# Reading a minibinder's interface with a DUF7344 domain

The surface this binder covers is formed mainly by helices from the two ends of the target's chain, and it combines hydrophobic side chains with several polar and charged ones. The target is a DUF7344 domain-containing protein from Haladaptatus halobius, and the binder is a 75-residue helical minibinder.

Target sequence: MDDKHLEPNDISIDTLITVLSNEHRRIILAYLLQENDPALLEELIDCIVREFQPDGEVRQNELRTFTALKLQHVHLPLMDDVGIIEYDTGLKTVEGMDAIELAKPYLEFVRQNNSK

Starting binder: SMSREEIVEEMERLRRVLEDMGYGDLFTIFRSAARKGLEPLERVVEHFAEAFRKEKPEIARVAERILELVRRLRQ

Folding the sequences together gives this model.
Amino acid sequence: MDDKHLEPNDISIDTLITVLSNEHRRIILAYLLQENDPALLEELIDCIVREFQPDGEVRQNELRTFTALKLQHVHLPLMDDVGIIEYDTGLKTVEGMDAIELAKPYLEFVRQNNSK
Amino acid sequence: SMSREEIVEEMERLRRVLEDMGYGDLFTIFRSAARKGLEPLERVVEHFAEAFRKEKPEIARVAERILELVRRLRQ
């Protein structure tokens, strides 16, 4: 607390670029940064499905299943491995780690509609 | 002064430079921001140029050239 507990280079800029290069990972980070931390896995899936399903609620269940598989097996593990989030597979929760603040300047274009 | 065609050609050259340096993912981020507009694109490019300035000035110089071109497109 009196000293910096978070090191300035916990996540390299190269790692940050890798994380930010995927739209689903950008949506996850933006969601957590909007005071939705911690988040349930189901909340993140809902958020992504809403952003990528332009029409047709019937197809949302199919997209939801695919999105859930990708989050659980690809995106959340990757983000957990680099230390920008903590993914608890048993509780199905996602927490932003201190390093998540490093992504904030690069996420302005990922604005949610009702975000303030 | 550069024409709009010359700007597009220079942006494509700079994209190839980034890919050759192993930073194709960076341009993927820039392309995503550009779909939201030139202002979001300018902000993202500026932030990355600043982030690279100390540790990888060669990447920063490419990002700064992209930033200049984006600013010209906004005029």

Nothing here is measured in a lab: the structures are predicted, and each effect is judged by how the model scores the interface.

At the start, the binder's second and third helices lie across the target's Ile13, Ile17, Leu20, Pro105, Tyr106 and Phe109, with polar links to its Asp14, Arg26 and Glu108. Each mutant is built on, and compared with, the best design so far, called the parent sequence. Swaps are always in the binder.

## 1. Y23Q

The predicted effect of Y23Q is strongly negative, so the parent sequence stays. Tyr23, in the binder's second helix, hydrogen-bonds to the target's Asp14 and rests against both Asp14 and Ile17. With glutamine, the model cannot place the binder reliably. Glutamine can form hydrogen bonds too, but probably lacks the reach and broad, rigid face that let tyrosine do both jobs.

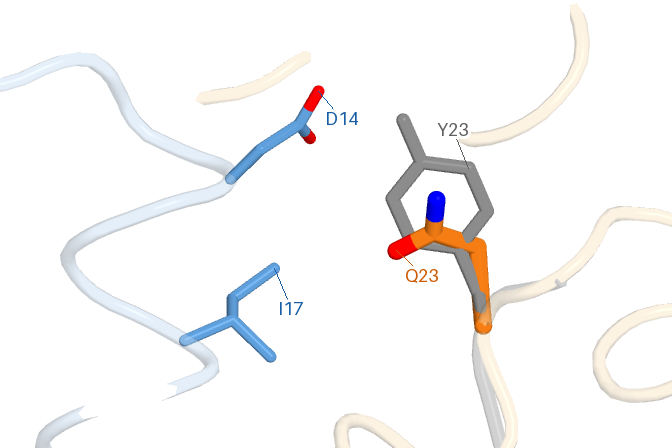
Y23Q laid onto the parent's pose beside target Asp14 and Ile17, with the old side chain gray, the new one orange and target residues blue. The close-ups each come from a single predicted structure, whose polar contacts are dashed; the discussion ignores those that don't recur across predictions.

## 2. R35E

R35E scores far above the parent sequence and is carried forward. Neither arginine nor glutamate at this second-helix position keeps a steady contact with the target, so contacts do not explain the gain. Reversing the charge might alter the binder's internal electrostatics or its long-range interaction with the target, but that is conjecture.

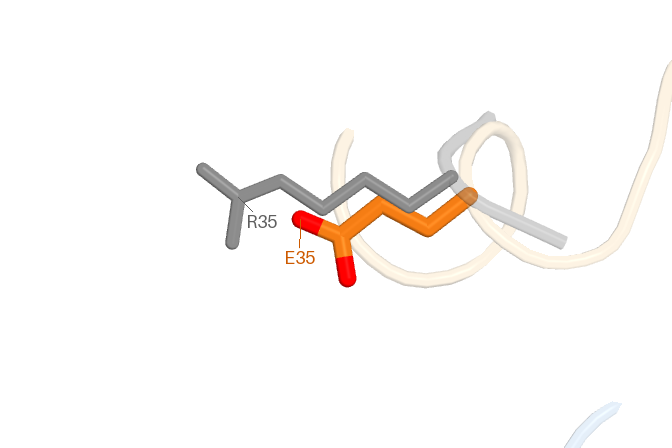
R35E, with no target residue near enough to draw.

## 3. Y23F and R43A

Together, Y23F and R43A are computed to be highly unfavorable, and neither is kept. Phenylalanine lacks the hydroxyl that tyrosine offers the target's Asp14, while alanine in the third helix gives up Arg43's salt bridge to the target's Glu108. The binder adopts a different pose, with Phe23 against the target's Leu69 and His73. Two polar links vanish at once, so the loss cannot be assigned to either.

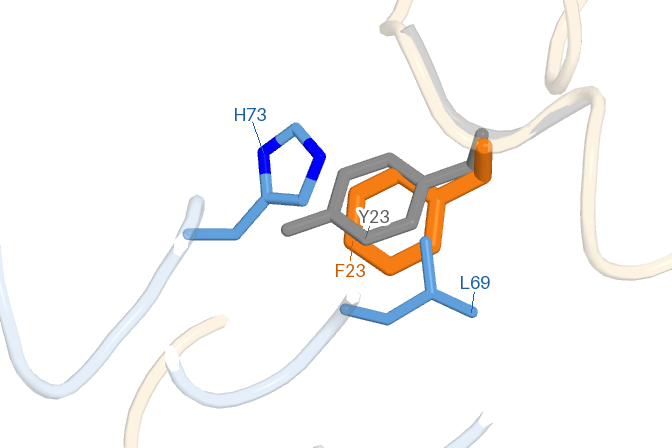
Y23F beside target Leu69 and His73, with the old binder laid onto the new pose.

## 4. F48L

With F48L, the binder is much less likely to bind, by the model, and the swap is dropped. Phe48 reaches from the third helix to the target's Ile13, Ile17 and Tyr106, bridging the two parts of the site. The leucine mutant has no dependable placement. Leucine is also hydrophobic, which suggests that the ring's size and shape matter here.

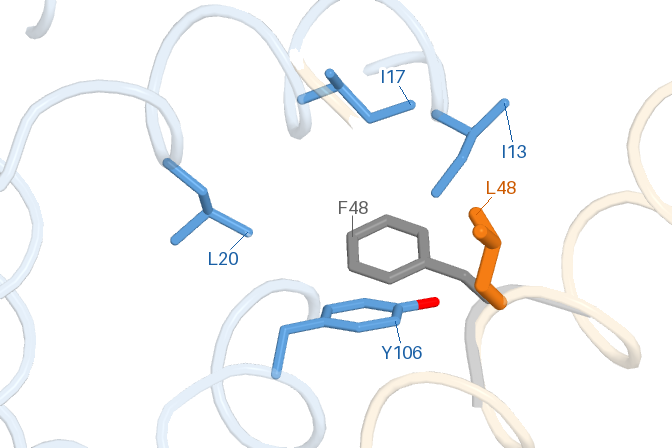
F48L laid onto the parent's pose among target Ile13, Ile17, Leu20 and Tyr106.

## 5. F27W

The predicted effect of F27W is positive, and it joins R35E in the parent sequence. Neither ring at this second-helix position touches the target consistently. The larger tryptophan may brace the binder's own helices, though the interface contacts offer no explanation.

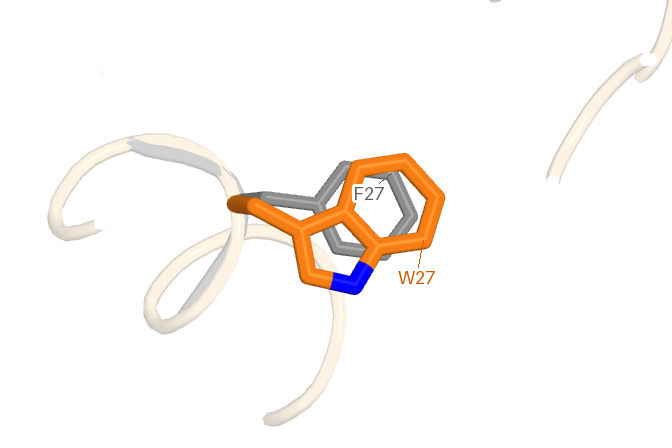
F27W, with no target residue within drawing range.

## 6. F48L

Tried on the parent sequence that now carries Trp27, F48L scores far below it and is not kept. Again the ring's contacts with the target's Ile13, Ile17 and Tyr106 give way to an uncertain pose. Whatever Trp27 contributes, it does not make up for a smaller side chain at position 48.

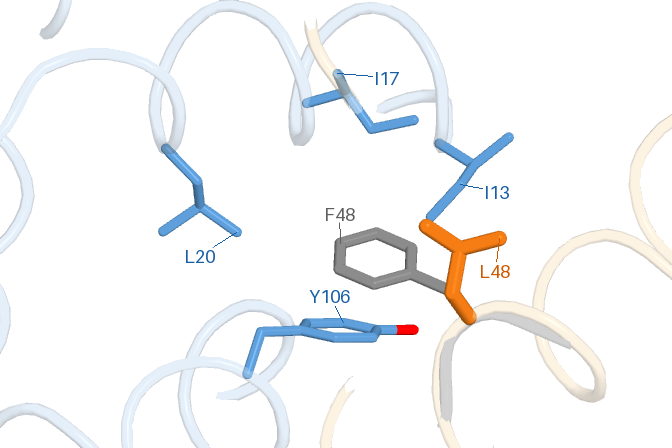
F48L in the Trp27 background, laid onto the parent's pose near target Ile13, Ile17, Leu20 and Tyr106.

## 7. A51L and F52L

The mutant with A51L and F52L is superior by the score and becomes the parent sequence. In the third helix, Leu51 keeps alanine's contact with the target's Ile13, while Leu52 keeps Ile13 but loses phenylalanine's contact with Ile17.

The pose also shifts. The binder's Ser32, Ala33 and Lys36 leave the target's Phe109, its Arg43 and His47 move onto that ring, and its Ile29 gains the target's Tyr106. Redistributing bulk around Ile13 may let the helices settle better across the site, but neither swap can take the credit alone.

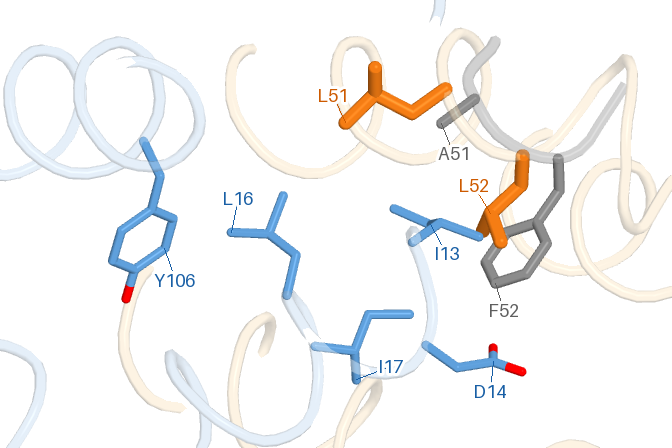
A51L and F52L near target Ile13, Asp14, Leu16, Ile17 and Tyr106.

## 8. L51I

L51I scores about level with the parent sequence, which keeps its leucine. Both side chains lie against the target's Ile13. They share the same size and hydrophobic character, and this contact appears indifferent to where the chain branches.

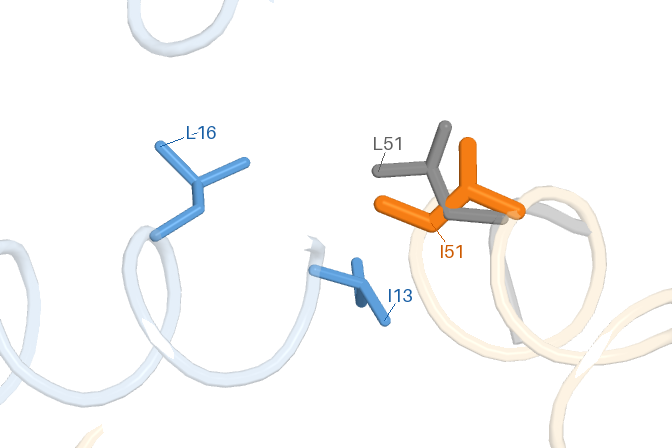
L51I beside target Ile13 and Leu16.

## 9. T28Y

T28Y is computed to be unfavorable, so threonine stays. From the second helix, Thr28 only grazes the target's Ser21, and tyrosine does no more. The ring adds bulk without gaining a partner, although these nearly unchanged contacts do not show why the score falls.

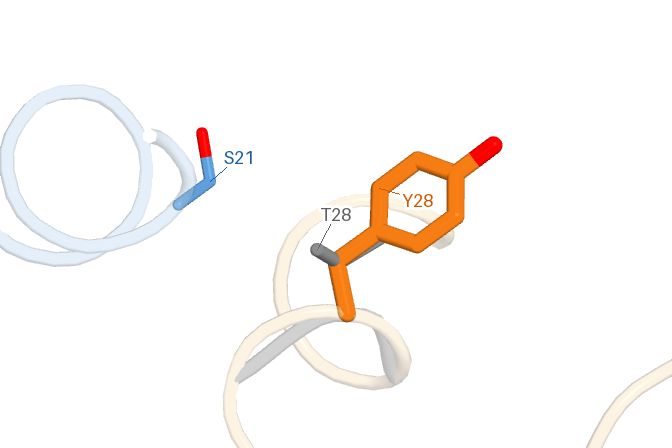
T28Y next to target Ser21.

## 10. K56R

The predicted effect of K56R is neutral, and the parent sequence is unchanged. Lys56, in a binder loop, forms a salt bridge with the target's Asp14, and arginine preserves it. Either long, positively charged side chain seems to suit this carboxylate.

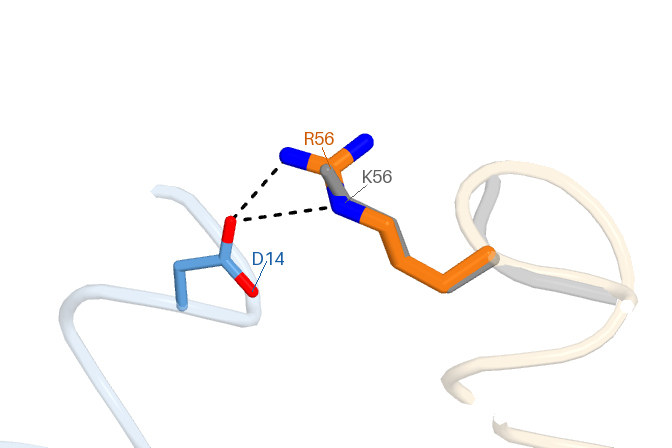
K56R with target Asp14.

## 11. E39N

By the model, the E39N mutant is about as likely to bind as the parent sequence, and it is not adopted. Glu39, in the third helix, has no lasting target contact, while asparagine just brushes the target's Gln112. Neither the lost charge nor this faint touch appears to count for much.

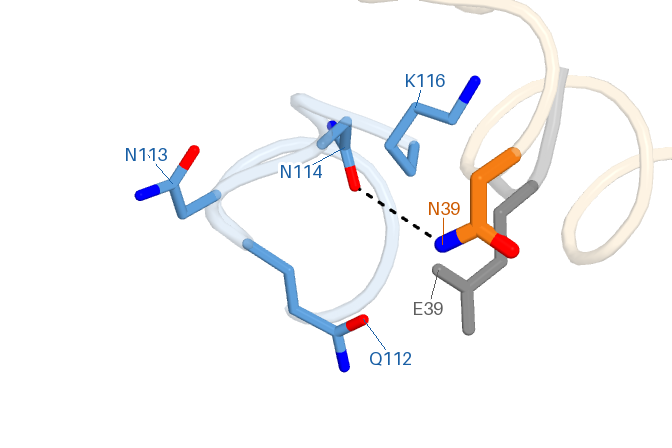
E39N near target Gln112, Asn113, Asn114 and Lys116.

## 12. Y23V

Y23V is inferior by the score, and tyrosine is retained. Valine loses the hydrogen bond to the target's Asp14 and the packing against Asp14 and Ile17, presumably because it is short and nonpolar. Elsewhere, the binder's Phe48 regains the target's Tyr106, a contact the current parent lacks. The drop is milder than with glutamine, but the parents differ, so the two replacements cannot be ranked directly.

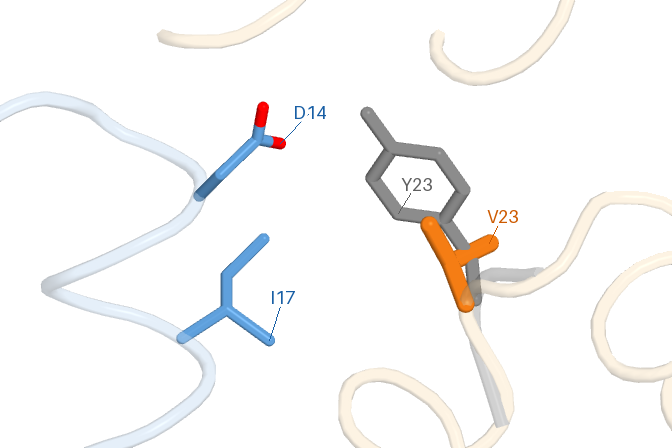
Y23V beside target Asp14 and Ile17.

## 13. V44A and L51A

Combining V44A with L51A has a large negative predicted effect, and both are discarded. Val44, in the third helix, sits against the target's Tyr106 and Phe109, whereas alanine only skims Phe109. Ala51 still reaches the target's Ile13. The pose shifts, and Tyr106 trades the binder's Ile29 for its His47 and Phe48. Removing hydrophobic bulk at two places plausibly loosens the fit, but the share of each swap is unknown.

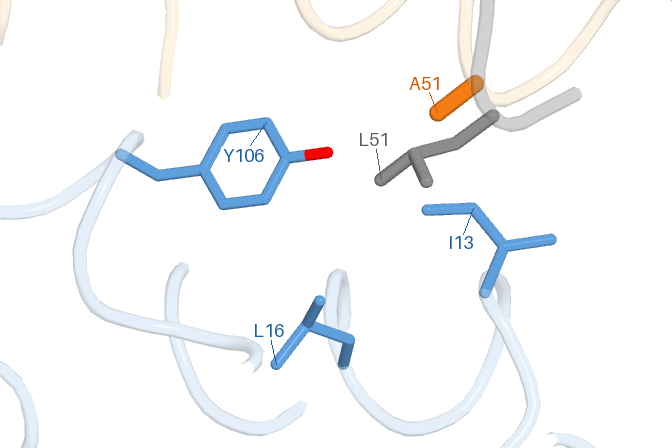
L51A near target Ile13, Leu16 and Tyr106.

## 14. P40E

The P40E mutant falls far below the parent sequence in score, so proline remains. Early in the third helix, Pro40 nestles against the target's Val110 and Asn113, and glutamate holds neither contact. The binder's Phe48 also loses the target's Ile13, while His47 and Phe48 pick up the target's Tyr106. A compact, nonpolar ring probably suits the spot beside Val110 better than a flexible charged chain, and proline may also help set the helix's shape.

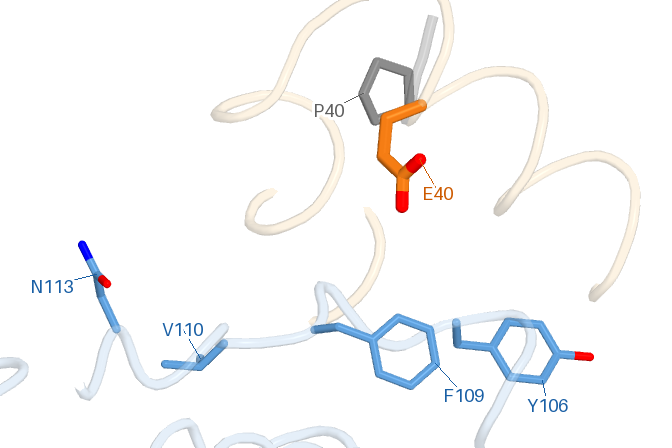
P40E among target Tyr106, Phe109, Val110 and Asn113.

## 15. D25E and F48V

D25E with F48V leaves the binder much less likely to bind, by the model, and neither is carried forward. In the parent sequence, Asp25 of the second helix meets the target's Ser21, and Phe48 covers its Ile13 and Ile17. The mutant's position on the target is unresolved. Valine is even smaller than leucine, so the result fits the earlier losses at position 48, but a contribution from the longer Glu25 cannot be excluded.

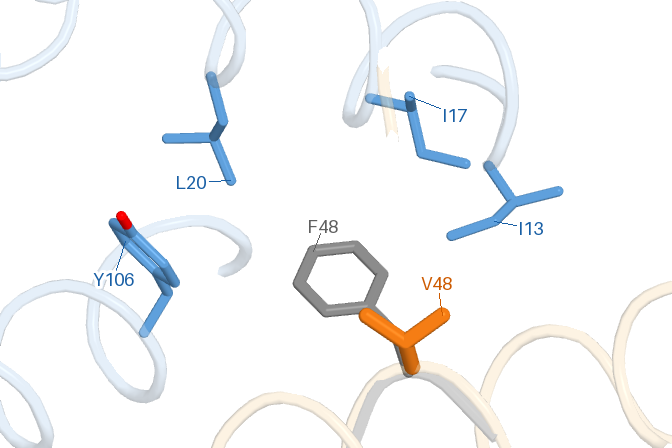
F48V laid onto the parent's pose among target Ile13, Ile17, Leu20 and Tyr106.

## 16. L26F

L26F is computed to be strongly unfavorable, and the parent sequence stands. Leu26, in the second helix, presses against the target's Ile17, and with phenylalanine the model finds no trustworthy arrangement. The binder's Tyr23, Ile29 and Phe48 also surround Ile17, so there may be no room for another ring.

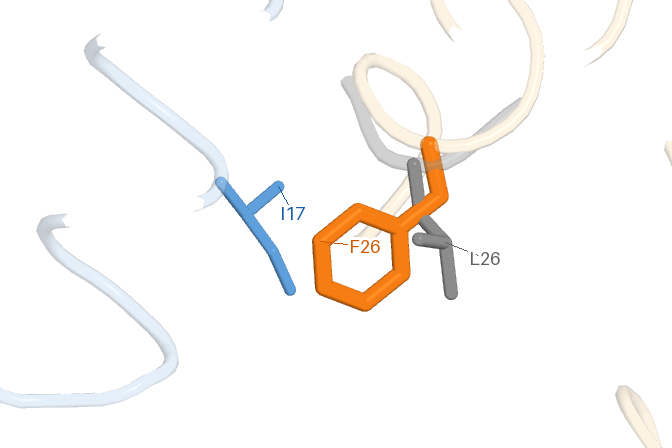
L26F laid onto the parent's pose beside target Ile17.

## 17. E39W

E39W scores much the same as the parent sequence and is not taken up. Where glutamate has no regular partner, tryptophan lies against the target's Phe109 and Gln112. Added contact need not improve a prediction: at this edge of the site, the gain may be too small to register.

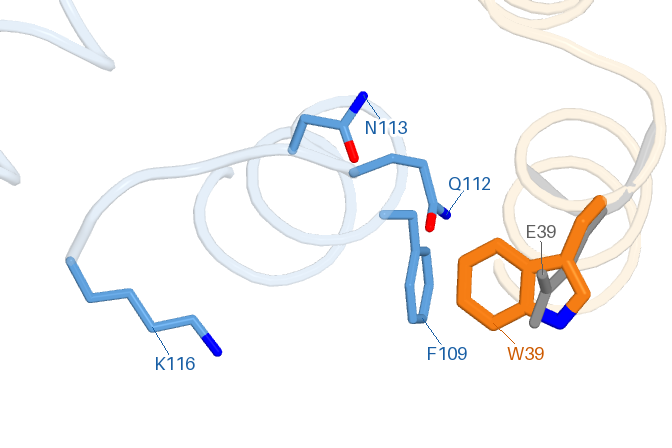
E39W near target Phe109, Gln112, Asn113 and Lys116.

## The best design

The best design is the one from mutant 7, carrying F27W, R35E, A51L and F52L. It scores far above the starting binder, and its interface is predicted with confidence.

Final binder: SMSREEIVEEMERLRRVLEDMGYGDLWTIFRSAAEKGLEPLERVVEHFAELLRKEKPEIARVAERILELVRRLRQ

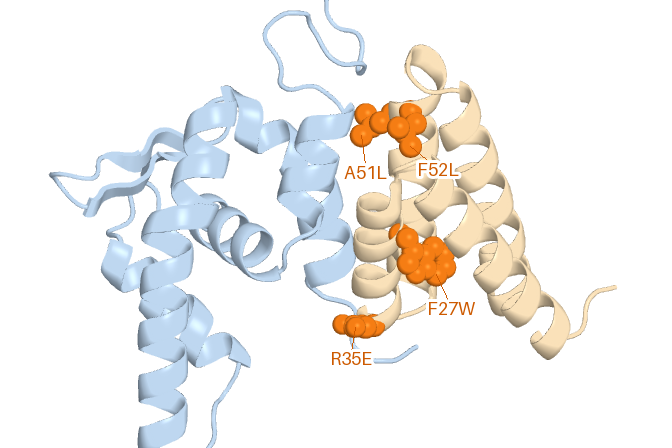
The whole final complex, with the target pale blue, the binder pale orange and side chains that differ from the start as orange spheres.

## What this target wants from a binder

The predictions favor well-fitted hydrophobic cover for the target's Ile13 and Ile17. On the binder, that means phenylalanine at 48, leucine at 26 and medium aliphatic side chains at 51 and 52, a pair introduced together. Isoleucine serves equally well at 51. The binder's Ile29, never varied, spans the target's Ile17, Leu20, Ser21 and Tyr106.

At the target's Asp14, the model prefers tyrosine at binder position 23 and accepts lysine or arginine at 56. Across the site, it favors Pro40 against the target's Val110 and Asn113. The binder's Val44 covers Tyr106 and Phe109, though it is only tested in a double swap. Away from the interface, Trp27 and Glu35 are favored for reasons the contacts leave open, while position 39 tolerates very different side chains.

The predictions argue against shrinking Phe48, replacing Tyr23, putting phenylalanine at 26, tyrosine at 28 or glutamate at 40, and trimming 44 and 51 to alanine together.